# Side-chain substitutions in a minibinder against Unionidae profilin

A binder at this site on profilin must cover a chemically mixed surface, where nonpolar side chains on β-strands and a helix lie among charged residues and polar loops. Burying the former is generally favorable, while burying the latter takes away water that new partners must replace. The target is the profilin of Unionidae, and the starting design is a helical minibinder of 69 residues.

Target sequence: MSETSWDSYLDELKKTGKIERAALIDHEGSVLTVTPGLKLTVDEVKGILTTLAHKYTRLIKLNIGQEVFTCFQNVHNNDILIGRAEKQMLTIQKCKEFVVVGLADFDSPGSCIYEVTSSNITY

Starting binder sequence: NDKEEVKELVREIEEIVKELDDEHFRRFVESFIEQVKENPELAEENKEAVEELKEFLEEYVRRKREARQ

Modelled complex:
């Protein structure tokens, strides 16, 4: 997928108004694209990929955009993490081609989960 | 023992789940709880996560009630 296609993917994700910030990460630890206002450090990306690789987990603390999220993994679909910080909800979805990171207002956990997980059904 | 403690926590979470008004969030929580119930031999390993999930849900419900006022 070209760089333009990845940007279009994130633009589509944000058009619903439910996802405030987002990123795409490849499985090798590179950030493919991010929305304005989100910066993922190398350590943050490594933390995401390490967590997804170890599917059995109880409680995960992840730093995303310099905020600490308390995250839970979906045990029936190990490719999904949801998390909470003080004002933000987080959904991370591992897909075949990339990993989607979506951030939404704390008040929109279902919309956050739905938009992130439904937008990548073909990937 | 941890099996009984986890069963009690699960019951408490199941009551909170009835108050979740978001279908996708509710289904996510139910999926996690189903796995916990199907693996009672992992009670010691799961206890902390179930406790943290309960606290997470209680805070979520509390904030949603405040936002509706």
């Amino acid at each position: 997928m070209s760089e333009t296609s990845w940007d279009s993917y994130l633009d589509e994700l944000k058009k619903t108004g439910k996802i405030e910030r987002a990123a795409l990460i490849d499985h090798e630890g590179s950030v493919l694209t991010v929305t304005p206002g989100l910066k993922l450090t190398v350590d943050e990306v490594k933390g995401i990929l390490t967590t997804l690789a170890h599917k059995y987990t109880r409680l995960i603390k992840l730093n995303i955009g310099q905020e600490v999220f308390t995250c839970f993994q979906n045990v029936h679909n190990n490719d999904i993490l949801i998390g909470r910080a003080e004002k933000q909800m987080l959904t991370i979805q591992k897909c075949k081609e990339f990993v989607v990171v979506g951030l939404a207002d704390f008040d929109s956990p279902g919309s956050c989960i739905y938009e992130v997980t439904s937008s990548n059904i073909t990937y | 023992n941890d099996k009984e403690e986890v069963k009690e926590l699960v019951r408490e979470i199941e009551e909170i789940v009835k108050e979740l008004d978001d279908e996708h969030f509710r289904r996510f929580v139910e999926s996690f709880i189903e796995q916990v119930k199907e693996n009672p031999e992992l009670a010691e390993e799961n206890k902390e996560a179930v406790e943290e999930l309960k606290e997470f849900l209680e805070e979520y419900v509390r904030r949603k009630r405040e936002a509706r006022q």

All structures and effects on binding described here are computed, not measured. Each step modifies the best design so far, and every substitution is in the binder.

## Step 1: Phe25→Glu and Leu42→Ile

Together, Phe25→Glu and Leu42→Ile are predicted to weaken binding. Phe25, in binder helix 2, rests against target Ile82, Pro109 and Ile113, whereas Leu42 in helix 3 has no consistent partner. The variant cannot be placed reliably, so its contacts are unknown. A carboxylate would plausibly suit this nonpolar patch poorly, but neither substitution is tested alone. The starting design is retained.

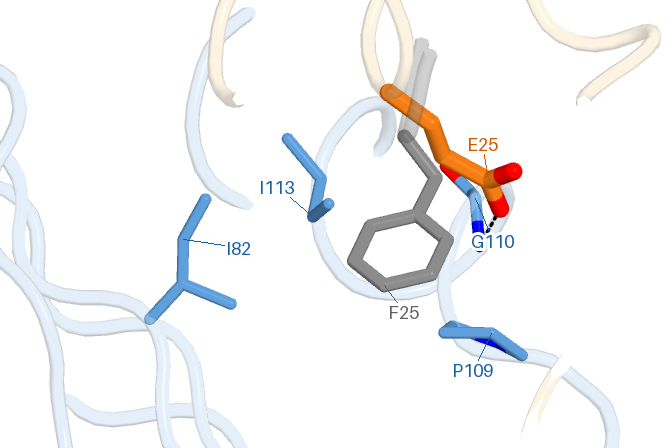
Phe25→Glu is shown with the old side chain in gray, the new one in orange, and target Ile82, Pro109, Gly110 and Ile113 in blue. Only one of the repeated predictions is pictured each time, with dashes for its possible hydrogen bonds; the text goes by what most predictions agree on, which may be fewer bonds.

## Step 2: Leu42→Ile, Ala49→Leu and Arg63→Val

Predicted affinity is lower with Leu42→Ile, Ala49→Leu and Arg63→Val, and these helix 3 substitutions are dropped. Originally, binder Ala49 lies against target Arg58, and binder Arg63 contacts target Phe106 and hydrogen-bonds to the Glu86 backbone. Valine cannot make that bond, and leucine may crowd the target loop, although the variant's binding mode is too uncertain to confirm either explanation.

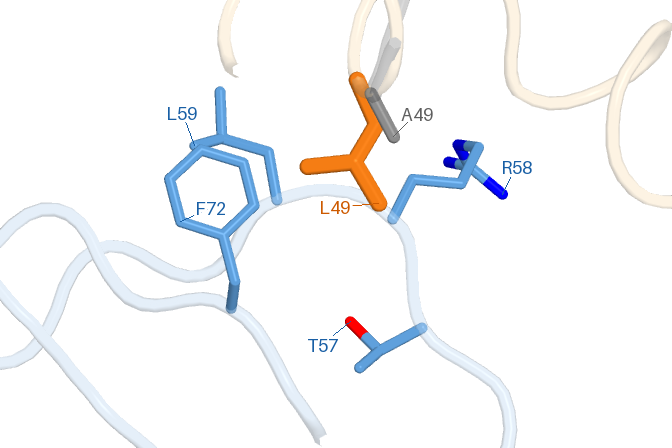
Ala49→Leu is overlaid on the earlier design's pose beside target Thr57, Arg58, Leu59 and Phe72.

## Step 3: His24→Lys, Glu59→Gln and Tyr60→Met

The combination of His24→Lys, Glu59→Gln and Tyr60→Met is expected to hurt. It removes the binder's His24 ring from target Tyr114 and its Tyr60 ring from target Phe106 and Pro109, and neutralizes a glutamate that grazes target Arg84. Lost ring packing or charge attraction could be responsible, but no dependable arrangement emerges for the variant. The starting design stays.

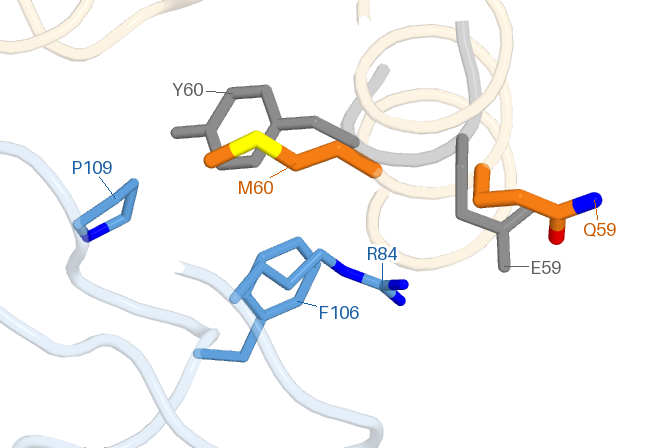
Tyr60→Met and Glu59→Gln appear with target Arg84, Phe106 and Pro109.

## Step 4: Glu45→Met and Phe56→Trp

Introducing Glu45→Met and Phe56→Trp is predicted to strengthen binding greatly. In helix 3, binder Trp56 keeps the phenylalanine's contacts with target Phe72, Arg84 and Met89 and extends to Ile82 and Gly83. The larger ring probably covers the strands more completely. Binder Met45 lies along target Arg58, replacing a hydrogen bond made by the Glu45 backbone, and binder Gln35 gains hydrogen bonds to the target backbone at Gln73 and Val75. The two substitutions cannot be credited separately, and both are carried forward.

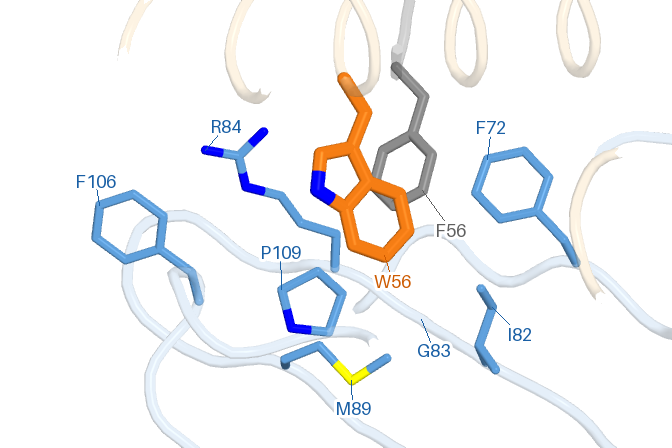
Phe56→Trp is drawn among target residues including Phe72, Ile82, Gly83, Arg84 and Met89.

## Step 5: Phe28→Ile and Gln35→Thr

With Phe28→Ile and Gln35→Thr in helix 2, predicted affinity is far lower. Binder Phe28 spans target Phe72, Gln73, Asn74, Ile80 and Ile82, while isoleucine reaches only Ile82 and Ile113. Binder Thr35 touches target Thr57 and Val75 but lacks the glutamine's bonds to the backbone. Reduced coverage of the strands is a likely cost, and both new residues are β-branched, which tends to disfavor helices. Neither is kept.

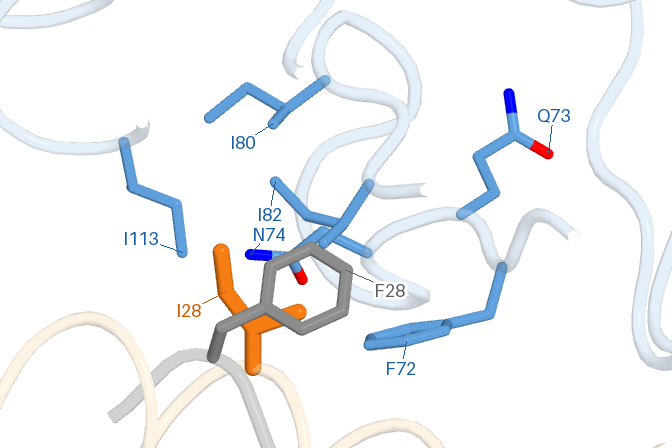
Phe28→Ile is shown with target Phe72, Gln73, Asn74, Ile80, Ile82 and Ile113.

## Step 6: Trp56→Glu and Arg63→His

Trp56→Glu with Arg63→His is predicted to diminish binding sharply, and the pair is rejected. Binder Glu56 still meets target Phe72 and forms a salt bridge with Arg84, but gives up Ile82, Gly83 and Met89. Binder His63 stays against target Phe106 and Asp107, with a hydrogen bond to Asp107 replacing a salt bridge. The new ion pair apparently cannot offset the combined losses.

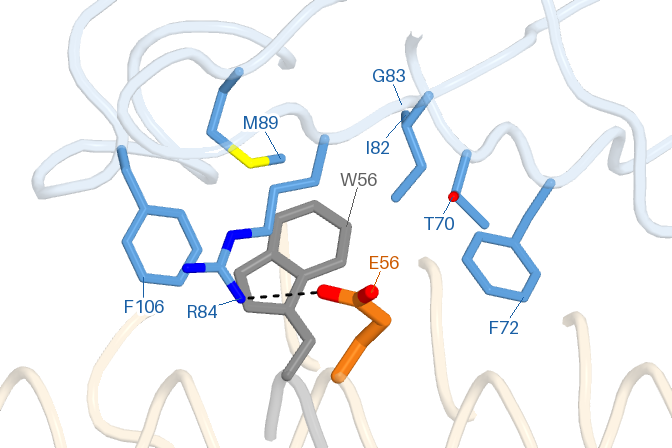
Trp56→Glu appears with target Thr70, Phe72, Ile82, Gly83, Arg84, Met89 and Phe106.

## Step 7: Phe28→Met and Tyr60→Lys

Pairing Phe28→Met with Tyr60→Lys is expected to hurt considerably. Binder Met28 keeps the nonpolar target partners and adds Ile113, but loses Gln73 and Asn74. Binder Lys60 remains beside target Pro109 and bonds to the Asp107 backbone, while binder Trp56 loses contact with target Phe72. Flexible chains may support this interface less well than rigid rings, though the responsible position is unresolved. Both aromatic residues are retained.

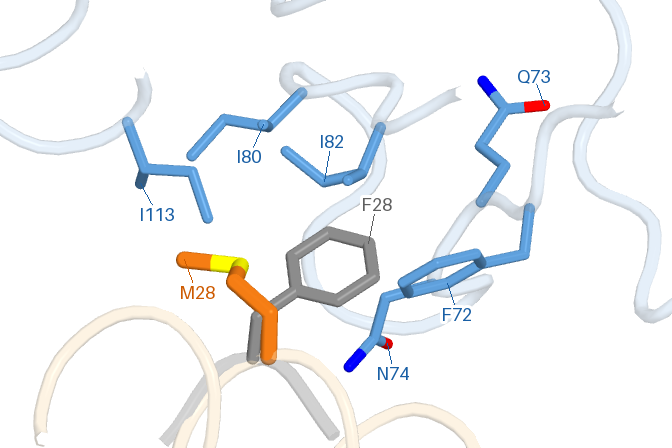
Phe28→Met is drawn beside target Phe72, Gln73, Asn74, Ile80, Ile82 and Ile113.

## Step 8: Trp56→Glu

On its own, Trp56→Glu is predicted to weaken binding severely. The tryptophan covers target Phe72, Ile82, Gly83, Arg84 and Met89, whereas the glutamate variant has no well-defined placement. This substitution is thus sufficient for a large loss without Arg63→His, probably because a short, charged chain cannot replace the broad indole surface. Trp56 stays in the binder.

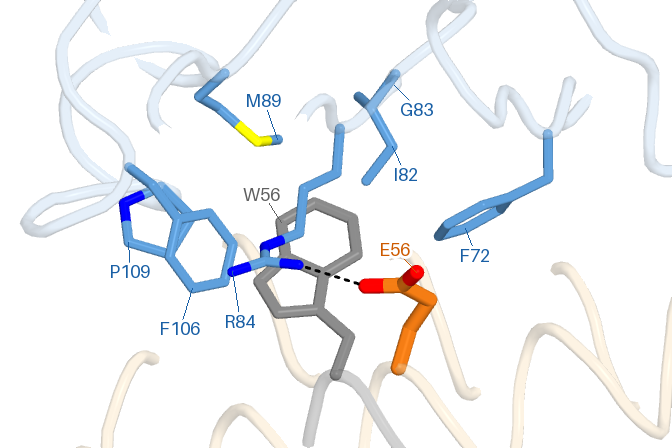
Trp56→Glu is shown with target Phe72, Ile82, Gly83, Arg84, Met89, Phe106 and Pro109.

## Step 9: Ser31→Met, Leu42→Tyr and Asn46→Gln

Predicted affinity is higher with Ser31→Met, Leu42→Tyr and Asn46→Gln, and all three enter the best design so far. Binder Met31 in helix 2 exchanges the serine's hydrogen bond to target Asn74 for packing. In helix 3, Gln46 preserves a hydrogen bond to target Thr57, and Tyr42, like the leucine, has no persistent partner. Farther away, binder Lys64 regains a bond to the backbone of target Asp107. These modest changes do not clearly explain the gain.

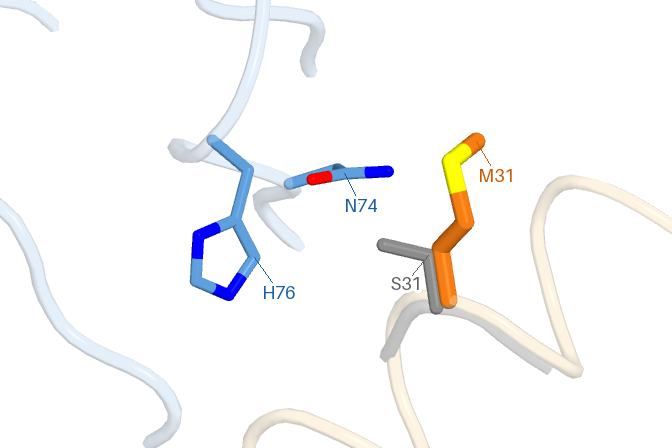
Ser31→Met appears next to target Asn74 and His76.

## Step 10: Phe32→Tyr

Phe32→Tyr is predicted to boost binding and is carried forward. This helix 2 ring stays against target Phe72 and leaves Thr57, with no hydrogen bond to the target evident for the added hydroxyl. Nearby, binder Tyr42 now meets target Tyr56, and binder Gln46 bonds to the target backbone at Thr57 and Arg58, while contacts with target Leu59 are lost. The benefit may therefore be indirect, arising from how helix 3 settles against this loop.

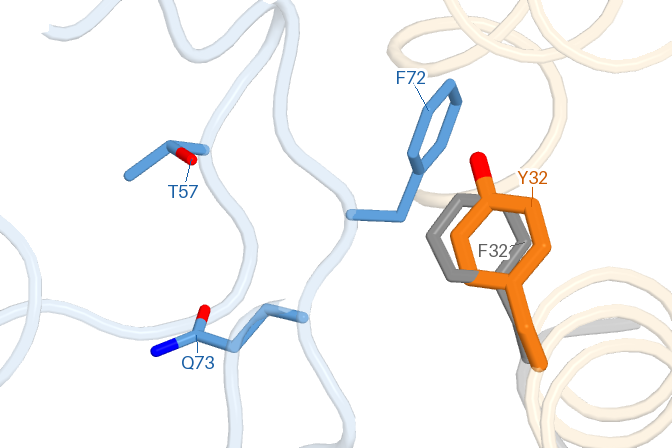
Phe32→Tyr is drawn with target Thr57, Phe72 and Gln73.

## Step 11: Glu52→Thr

Glu52→Thr gives a much lower predicted affinity and is discarded. From helix 3, the glutamate forms a salt bridge with target Lys61 and a hydrogen bond with Thr70, whereas threonine only rests against target Leu59. It seems to lack the reach and charge suited to this polar spot. The effects also spread, with binder Arg63 approaching the like-charged target Arg84.

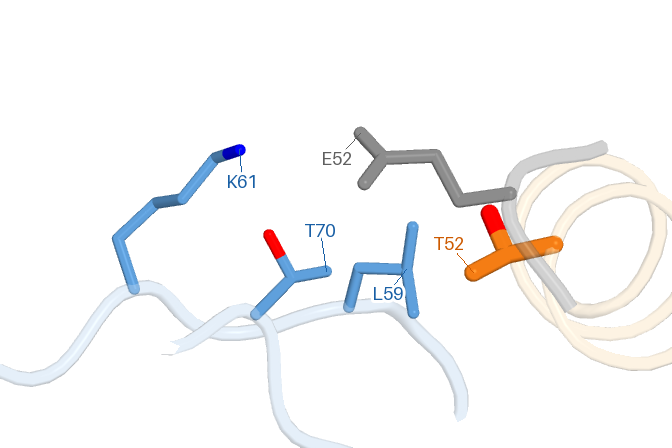
Glu52→Thr is shown beside target Leu59, Lys61 and Thr70.

## Step 12: Met45→Glu and Glu52→Phe

Met45→Glu together with Glu52→Phe is predicted to diminish binding. Binder Phe52 contacts target Leu59, Thr70, Phe72 and Arg84 but cannot reproduce the glutamate's polar bonds. Binder Glu45 only brushes the target loop, where methionine lies against Tyr56 and Arg58. The smaller penalty than in step 11 suggests that packing partly compensates for the missing carboxylate, although the second substitution complicates the comparison. Neither is adopted.

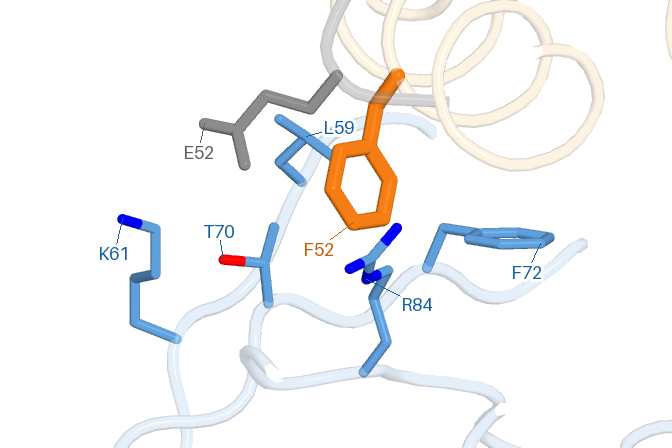
Glu52→Phe appears among target Leu59, Lys61, Thr70, Phe72 and Arg84.

## Step 13: Asn39→Asp

Asn39→Asp leaves predicted affinity essentially unchanged. The asparagine, in a binder loop, makes marginal contact with target Tyr56, and the aspartate makes none that persists. The position is probably too peripheral for the added charge to matter, and asparagine is retained.

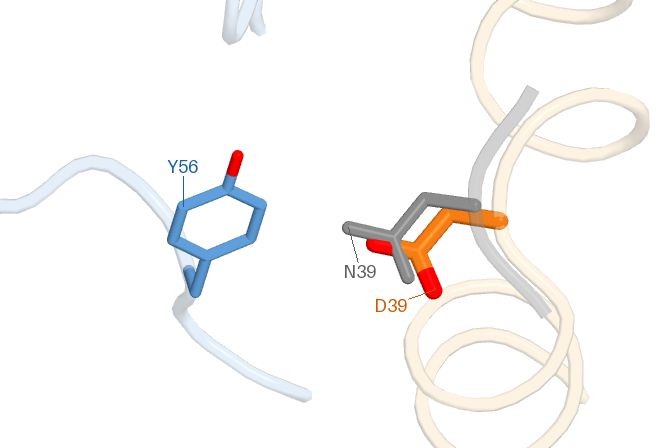
Asn39→Asp is drawn with target Tyr56.

## Step 14: Gln35→Ala

Gln35→Ala is expected neither to help nor to hurt, and is not carried forward. Alanine gives up the hydrogen bonds to the target backbone at Gln73 and Val75 and only skims Val75 and His76. Those bonds may do little more than repay the cost of removing water. In hindsight, this points toward Phe28→Ile as the larger problem in step 5, although threonine could carry its own penalty.

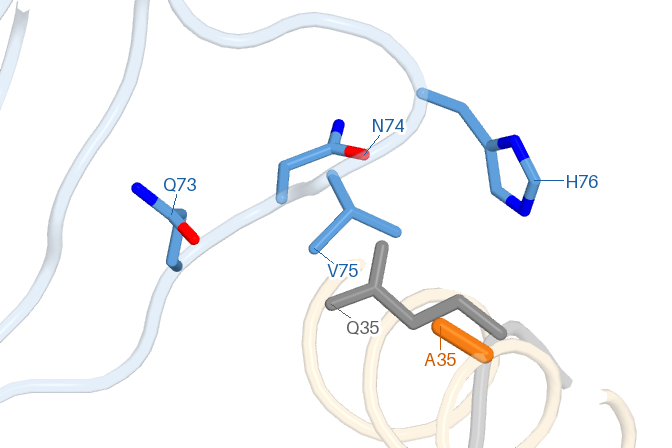
Gln35→Ala is shown with target Gln73, Asn74, Val75 and His76.

## Step 15: Tyr32→His

Predicted affinity is about the same after Tyr32→His. Histidine maintains contact with target Phe72 and adds hydrogen bonds to Asn74 and the Gln73 backbone. Meanwhile, binder Glu38 loses its bond to target His76, and binder Gln46 loses its bonds to the target backbone. Gains and losses plausibly cancel, and tyrosine remains.

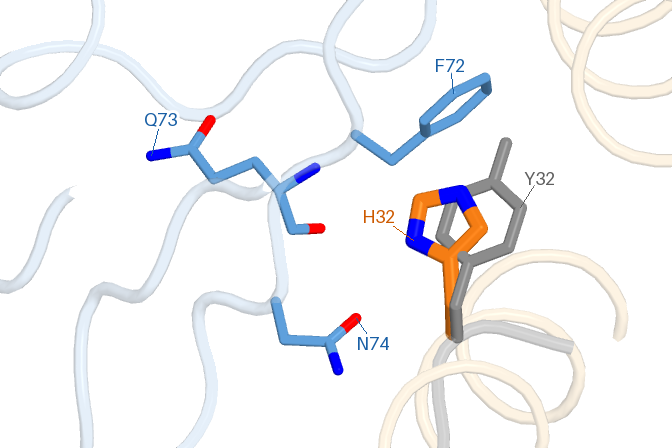
Tyr32→His appears beside target Phe72, Gln73 and Asn74.

## Step 16: Glu38→Leu and Met45→Ile

Glu38→Leu and Met45→Ile have little predicted effect on binding and are not kept. In helix 2, leucine forfeits the glutamate's hydrogen bond to target His76. Binder Ile45 holds on to target Arg58 but not Tyr56, and binder Glu48 gains contact with target Leu59. This edge of the interface appears to tolerate such exchanges.

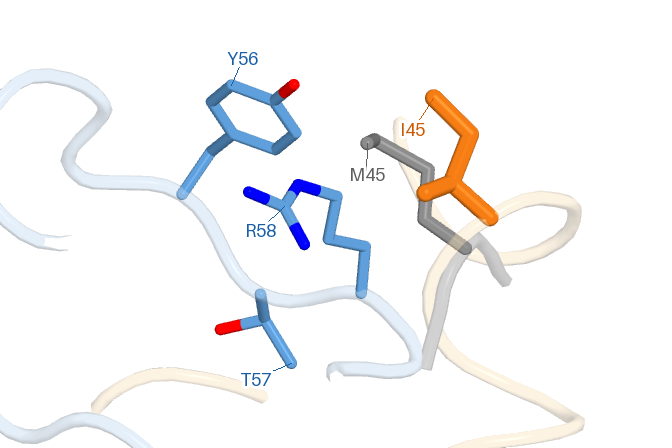
Met45→Ile is drawn with target Tyr56, Thr57 and Arg58.

## Step 17: Met31→Gln

No appreciable change in binding is predicted for Met31→Gln. Glutamine hydrogen-bonds to target Asn74, which methionine by now hardly reaches, while binder Arg63 loses its salt bridge with target Asp107. An added bond to Asn74 again brings no evident net benefit, and methionine stays.

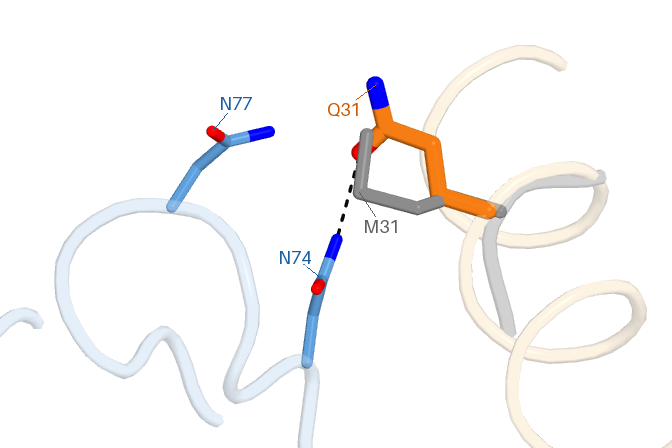
Met31→Gln is shown near target Asn74 and Asn77.

## Step 18: Met31→Asn, Tyr42→Leu and Met45→Tyr

With Met31→Asn, Tyr42→Leu and Met45→Tyr, predicted affinity roughly matches that of the best design so far. Binder Asn31 grazes target Asn74, binder positions 42 and 45 both release target Tyr56, and the new tyrosine lies against target Arg58. Binder Glu52 loses its salt bridge with target Lys61, but joins binder Glu48 and Ala49 against target Leu59. That packing may compensate, and the salt bridge alone may not explain the glutamate's value. The substitutions are not adopted.

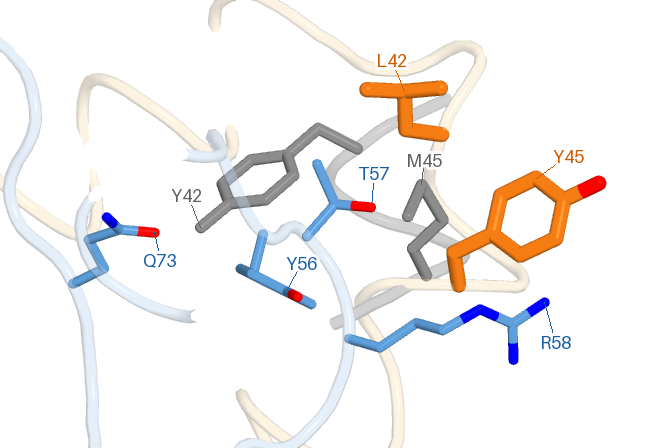
Met45→Tyr and Tyr42→Leu appear with target Tyr56, Thr57, Arg58 and Gln73.

## The final design and what the predictions favor

The best design overall comes from step 10 and carries Ser31→Met, Phe32→Tyr, Leu42→Tyr, Glu45→Met, Asn46→Gln and Phe56→Trp. Its predicted affinity is far higher than that of the starting design, and its interface is modelled with confidence.

Final binder sequence: NDKEEVKELVREIEEIVKELDDEHFRRFVEMYIEQVKENPEYAEMQKEAVEELKEWLEEYVRRKREARQ

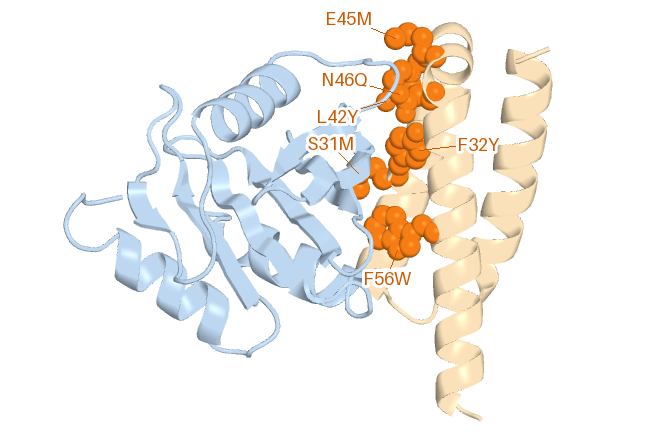
The final complex is shown with the target in pale blue, the binder in pale orange, and side chains that differ from the start as orange spheres.

The predictions favor an aromatic core, presented by binder helices 2 and 3, over target Phe72, Ile80, Ile82 and Met89. Support is strongest for tryptophan at binder position 56, while the case for Phe28 rests on paired substitutions. Beside this core, glutamate is preferred at binder position 52, facing target Lys61 and Thr70. Binder Phe25 and Tyr60 near target Pro109, along with the binder's His24, small Ala49 and long, cationic Arg63, also seem worth preserving, although each is changed only in combination.

Elsewhere the predictions are more permissive. Binder position 32 does comparably with tyrosine or histidine, both rings with a polar group, and position 45 accepts methionine, isoleucine or tyrosine against target Arg58 in the combinations tried. Binder positions 31, 35, 38 and 39 tolerate change, and hydrogen bonds gained or lost there count for little. The modelled results argue against placing carboxylates on the nonpolar patch, exchanging central rings for smaller or more flexible chains, and replacing binder Glu52 with a side chain that offers packing alone.